Researcher: The DoxX-like protein from Mycobacteriales offers a largely greasy helical surface dotted with arginines. How does a 64-residue minibinder cover the grease without stranding those charges?

Target: MRTKTIGRRRRDRTDRPQQRPVVIKQRTPDSVRARAFGLGLAGTGAAHFTAPRAFDPLTARAFPRATRRWTYRNGLTELVLGLAITFRRSRPIGSIGFIAYLAFLGTRLARPA

Starting binder: DAEKELTEAMVAFLKSLGEKAKTALKKASKSGNDDDIIDVAASIGVNGVFFFFDYLFKKEKLKR

Predicted structure:
Amino acid sequence: MRTKTIGRRRRDRTDRPQQRPVVIKQRTPDSVRARAFGLGLAGTGAAHFTAPRAFDPLTARAFPRATRRWTYRNGLTELVLGLAITFRRSRPIGSIGFIAYLAFLGTRLARPA
Amino acid sequence: DAEKELTEAMVAFLKSLGEKAKTALKKASKSGNDDDIIDVAASIGVNGVFFFFDYLFKKEKLKR
């Protein structure tokens, strides 16, 4: 006697071809993000000369005296820094300058006049 | 006054960026590693440009 149970072979794990991830260190010719930022900053700087009224109220918060003169100075600074960041050769210098510029502005805005 | 509110929002944003910039300068001064400054500048740059153009666009709309 008895009842026999015939075991079935467990279905073998079918191949799951794991595509080999190819890690390629590609040299992108230039960072699109940094280039876009550089051009945007340069455009913002140029806008100080074409539409200073858009910037004067903001500039006055940091520079209540001679606000228009500071608007133009900040515009020139941002134009130069934006162009420097746009190009890979000068980008580190421009980035450092931009950070120093922001630290300067933040200090002016935090300081009571 | 919508223009005043917009200016205050930009001031608050710039104060926040200034704090990040000071922190990045302090870090780079300690480590001598400029990569922190470049990384902070890149992060701030994208956010700053978008926020600033939004500020200008709204200001143009208010000006008639």

Modeller: Every structure and binding outcome here is computed, not measured. Each step makes swaps in the binder and is compared with the reference, the best design so far.

Researcher: Can I order L14I without worrying about losing binding?

Modeller: No, predicted binding drops. The swap moves a side-chain branch closer to the backbone of binder helix 1. Neither version settles reliably on the target, so contacts cannot explain the drop. The start remains the reference.

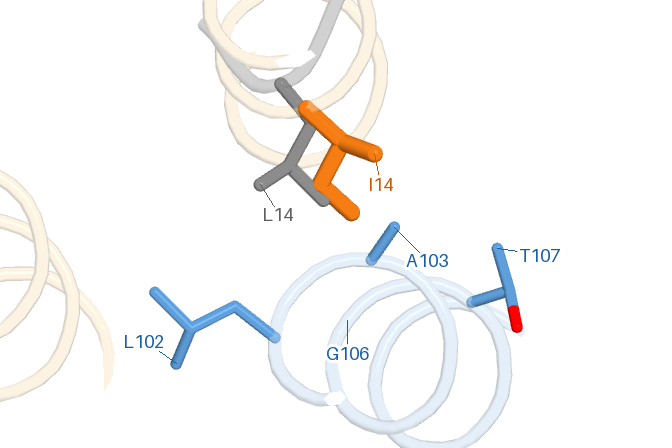
L14I near target L102, A103, G106 and T107, with the old binder laid onto the new pose, the old side chain gray, the new orange and target residues blue. These views use one predicted model apiece and draw its polar contacts as dashes; the text counts only contacts that most of the models share.

Researcher: Quick sanity check on A42V: gain, loss, or wash?

Modeller: A large predicted gain. The binder now has a well-defined pose, with V42 in helix 2 nestled against target R33, A34 and F37. Valine's two extra methyl groups probably fill space that alanine cannot. This becomes the reference.

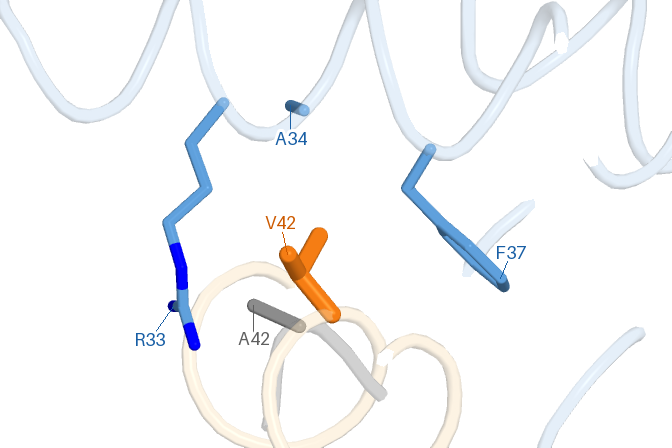
A42V beside target R33, A34 and F37.

Researcher: After A21G/D39N/S43M, does the binder bind more or less avidly?

Modeller: Apparently neither; predicted binding is about unchanged. In helix 1, A21 rests against target I99, L102 and A103, whereas glycine only grazes I99 and A103. In helix 2, position 39 has no lasting partner either way, and methionine gives up serine's faint touch on target R33. None of these swaps is kept.

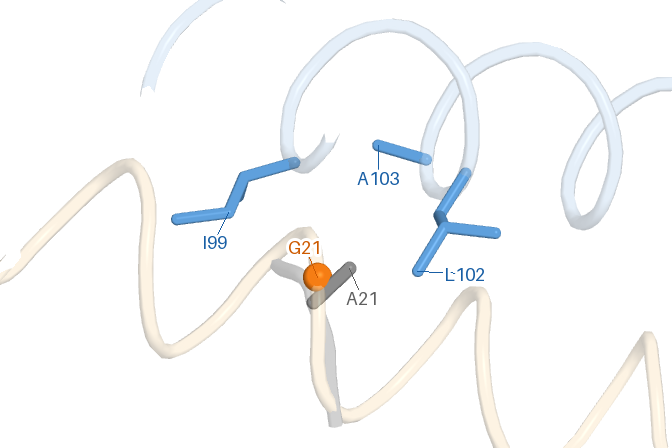
A21G beside target I99, L102 and A103.

Researcher: Classify E8R/I38L/D39L as affinity-enhancing, affinity-reducing, or neutral.

Modeller: Strongly affinity-reducing in the prediction, with no dependable pose. Binder E8, in helix 1, forms a salt bridge with target R61, so arginine there plausibly turns attraction into repulsion. But the variant also reshapes I38, which lies against target R91 and P92, and removes the charge at 39, so blame cannot be assigned.

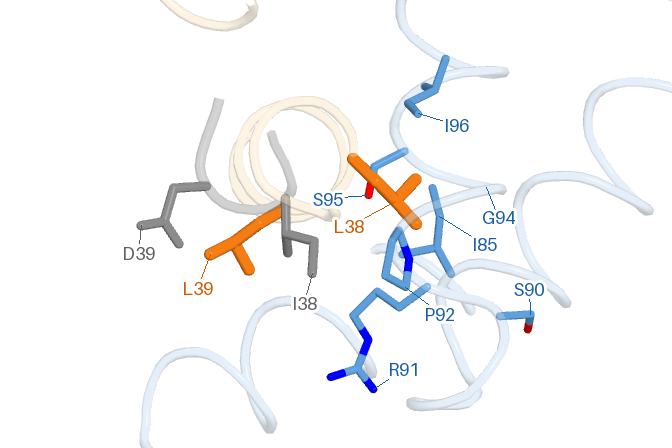
I38L/D39L near target R91, P92 and S95, with the variant laid onto the earlier pose.

Researcher: Is A41Y safe to order?

Modeller: No, predicted binding falls sharply and the pose becomes uncertain. A41, in helix 2, fits against target S95 and I99. A tyrosine ring is probably too big for a spot that suits a methyl group.

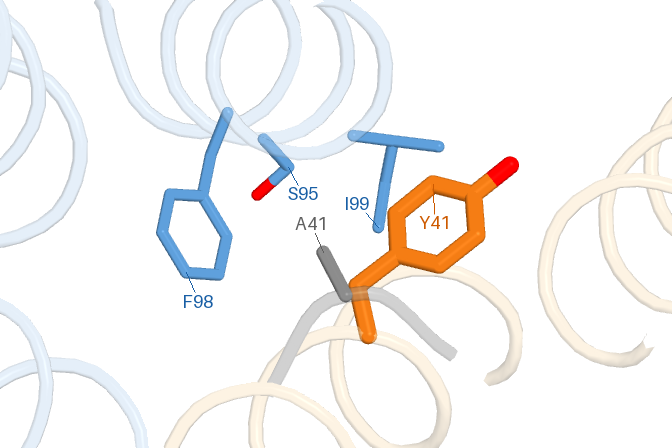
A41Y beside target S95, F98 and I99.

Researcher: And E8K/V42L/V49A: gain, loss, or wash?

Modeller: A heavy predicted loss, again without a settled pose. Lysine replaces the acid that pairs with target R61, leucine lengthens the well-fitted V42, and alanine shortens V49, which also leans on target F37 from helix 2. Any of these could contribute.

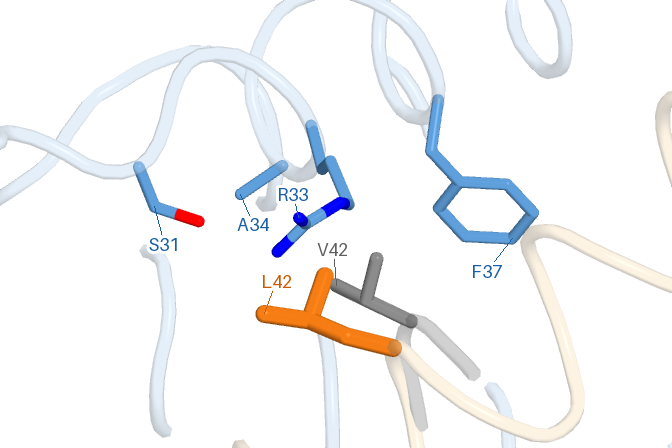
V42L beside target S31, R33, A34 and F37.

Researcher: Does E8D/A21G/K27N bind more or less avidly?

Modeller: More avidly, the prediction suggests. The shorter D8 keeps the salt bridge to target R61, G21 again makes lighter contact than alanine, and position 27 in helix 1 stays off the target. Binder K22 loses its hydrogen bond to target T107, while binder I37 and A41 lose packing with target S95 and I99, respectively. These contacts do not explain the gain, and no single swap can claim it. All three enter the reference.

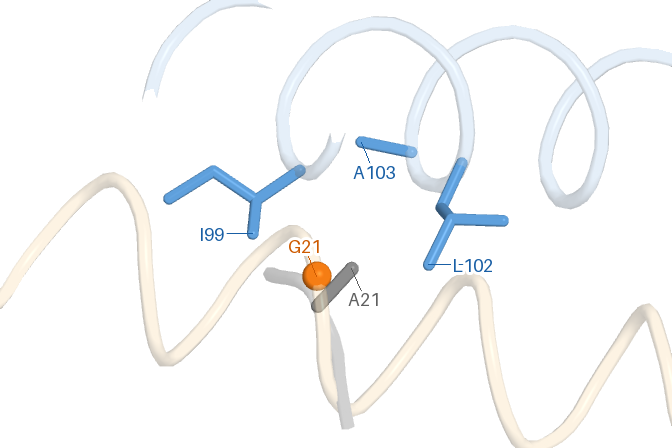
A21G beside target I99, L102 and A103.

Researcher: How would you classify D8Q?

Modeller: Affinity-reducing, as modelled. The salt bridge to target R61 dwindles to a glancing contact, and binder V11 loses its packing with target L109. Glutamine is polar but neutral, so the charge itself seems to matter. D8 stays.

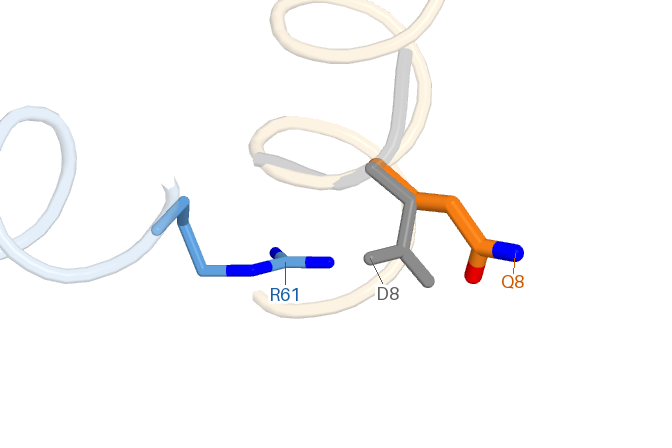
D8Q beside target R61.

Researcher: Can I order G18E/V42L/S43N without risking binding?

Modeller: No, expect a steep drop, with no reliable pose. Binder G18, in helix 1, skims target L102, A103 and G106, where glutamate would bring bulk and charge to a nonpolar patch. Binder S43 only brushes target R33. V42L now appears in two large losses, which makes it suspect, though it has company in both.

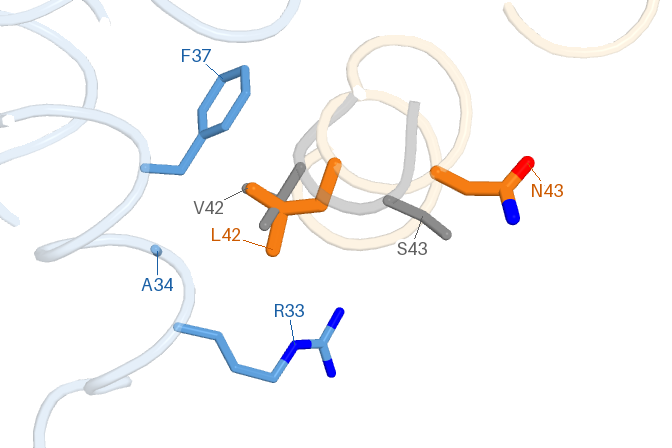
V42L/S43N beside target R33, A34 and F37.

Researcher: Quick check on G21L/S43T/K59F: gain, loss, or wash?

Modeller: A large computed loss, and the binder's placement becomes unclear. Leucine may crowd target I99 and A103, where glycine and alanine both fit. In helix 2, S43 lightly touches target R33, and K59 target A54 and P57, so those swaps could matter too.

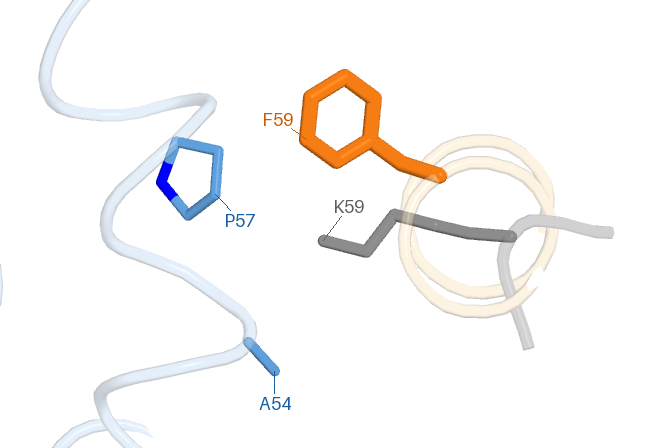
K59F beside target A54 and P57.

Researcher: After G21A/L25A/I38L, is binding more or less avid?

Modeller: Much less avid, by prediction. A21 recovers its contacts, the hydrogen bond from binder K22 to target T107 returns, and binder I37 and A41 meet target I99. But L25, in helix 1, covers target I99 and A100, whereas alanine scarcely reaches I99. L38 keeps target P92 but loses R91. Binder A24, D34 and V42 also come away from target I99, P92 and F37, respectively. The lost packing seems to outweigh what is gained.

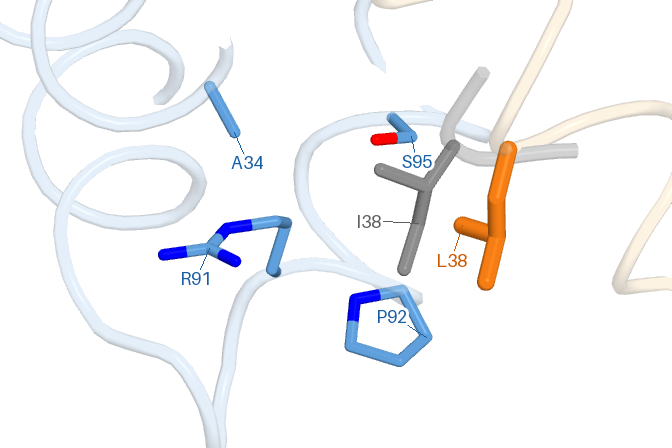
I38L beside target A34, R91, P92 and S95.

Researcher: Is K15R/L25I/I37A enhancing, reducing, or neutral?

Modeller: Strongly reducing for predicted affinity. In helix 1, R15 lies against target L109 as lysine does, while I25 keeps target I99 but loses A100. In helix 2, A37 gives up isoleucine's contact with target I96 and only skims S95 and I99. Binder A41 gains target I99, but binder V42 and V46 leave target F37, and binder F52 leaves target L58. Together, the swaps may unseat helix 2.

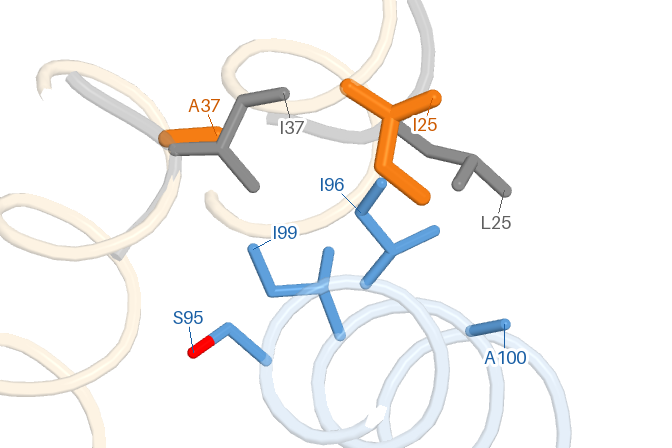
L25I/I37A beside target S95, I96, I99 and A100.

Researcher: Could I order T7Q without losing binding?

Modeller: Yes, predicted binding holds about steady. T7, in helix 1, just reaches target L58 and R61. The longer glutamine lies along R61 and hydrogen-bonds to it and to the backbone of target P57. Those bonds may merely replace bonds to water. The reference keeps T7.

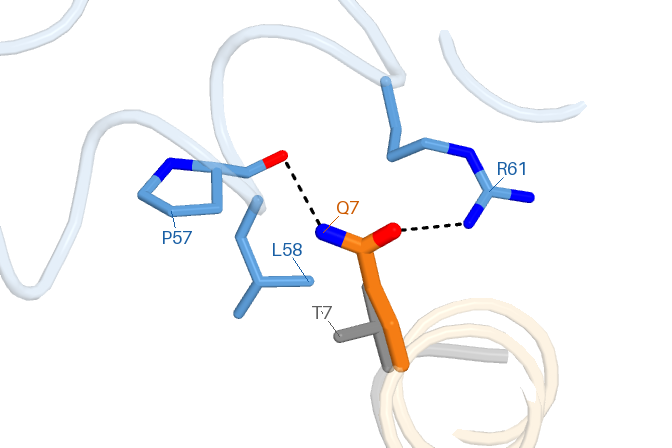
T7Q beside target P57, L58 and R61.

Researcher: What about V49L: gain, loss, or wash?

Modeller: A predicted gain. Leucine keeps valine's contact with target F37 and extends to G40. Glycine has no side chain, so it probably leaves a hollow that leucine can fill. L49 joins the reference.

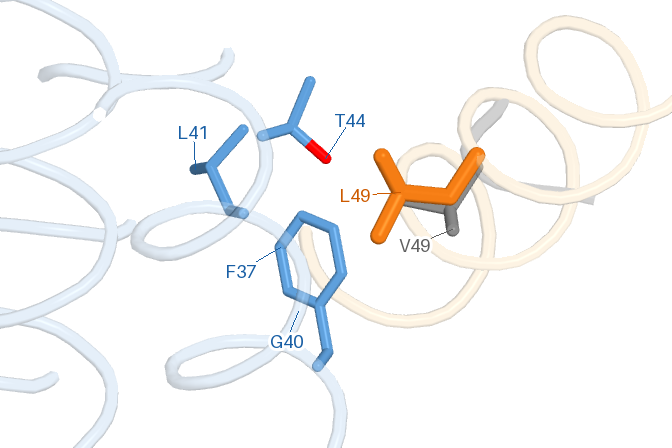
V49L beside target F37, G40, L41 and T44.

Researcher: With L25P/L49F/F53I, does it bind more or less avidly?

Modeller: Far less avidly in the prediction, with no trustworthy pose. Proline lacks a backbone NH and may distort helix 1 where L25 meets target I99 and A100. The variant also puts a ring against target F37 and G40, and replaces binder F53, which grazes target T44 from helix 2. Their effects cannot be separated here.

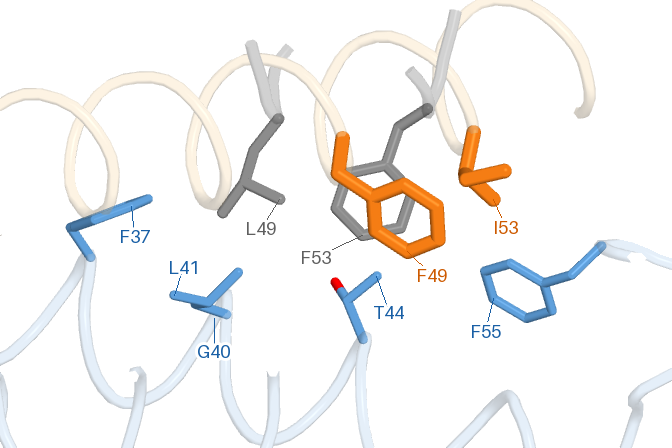
L49F/F53I near target F37, G40, T44 and F55, with the variant laid onto the earlier pose.

Researcher: Then classify L49F alone.

Modeller: Predicted to reduce affinity, though less than the triple swap. Phenylalanine keeps target G40 but loses F37, and a new hydrogen bond from binder S43 to target R33 does not compensate. The rigid ring seems unable to meet both residues as leucine does. L49 stays.

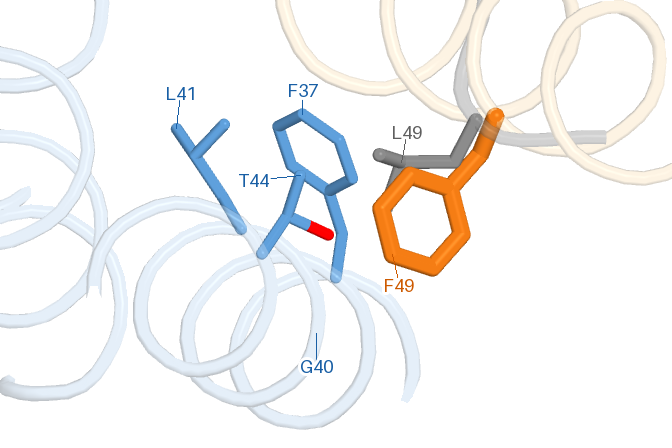
L49F beside target F37, G40, L41 and T44.

Researcher: Can I order F53R without worrying?

Modeller: Yes, binding is expected to stay about level. Phenylalanine's contact with target T44 is marginal and arginine finds no regular partner, so this position seems to contribute little. The reference keeps F53.

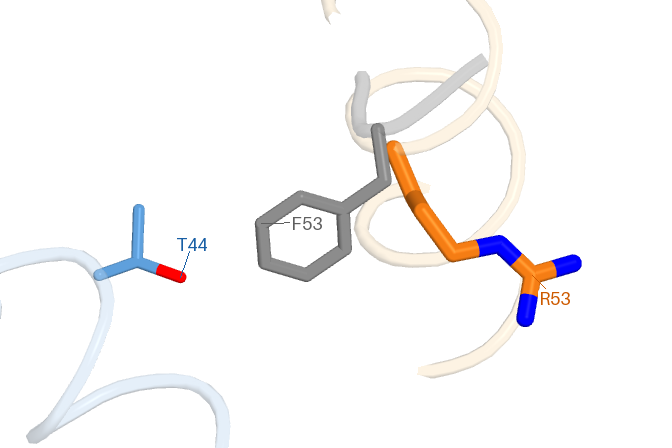
F53R beside target T44.

Researcher: Which design comes out best?

Modeller: The one carrying E8D/A21G/K27N/A42V/V49L, predicted to bind far better than the start, with a well-defined interface.

Final binder: DAEKELTDAMVAFLKSLGEKGKTALKNASKSGNDDDIIDVAVSIGVNGLFFFFDYLFKKEKLKR

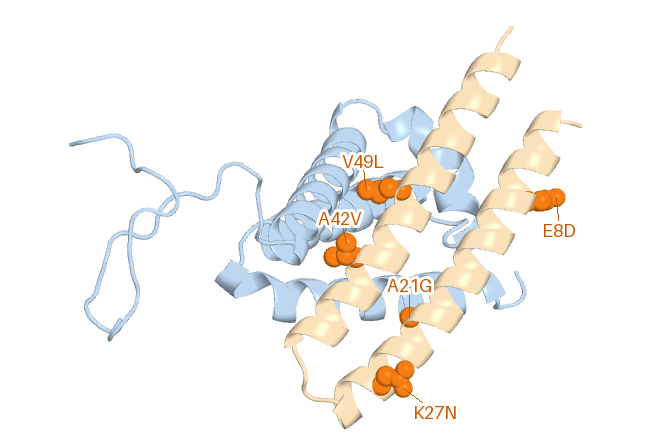
The final complex, with the target pale blue, the binder pale orange and side chains that differ from the start as orange spheres.

Researcher: So what does this target want from a binder?

Modeller: The predictions favor closely fitted hydrophobic side chains plus an acid at binder position 8, facing target R61. The clearest preferences lie around target F37: valine over alanine at binder 42, and leucine over valine or phenylalanine at 49. Binder 41 suits alanine, and 21 probably needs to stay small too.

Binder M10, V11 and L14 cover the target's L58 and L109 region, and binder F52 meets target T44, F55 and L58. Binder L25, I37 and I38 cover target I99, I96 and P92, respectively, and look worth keeping, though they change only in combinations. Binder 7 and 53 tolerate the polar swaps tried.

The predictions disfavor removing the charge at 8 or placing aromatic rings at 41 or 49. Less certainly, they argue against a base at 8, bulk at 18 or 21, leucine at 42 and proline at 25. Extra hydrogen bonds alone are no guarantee of better predicted binding.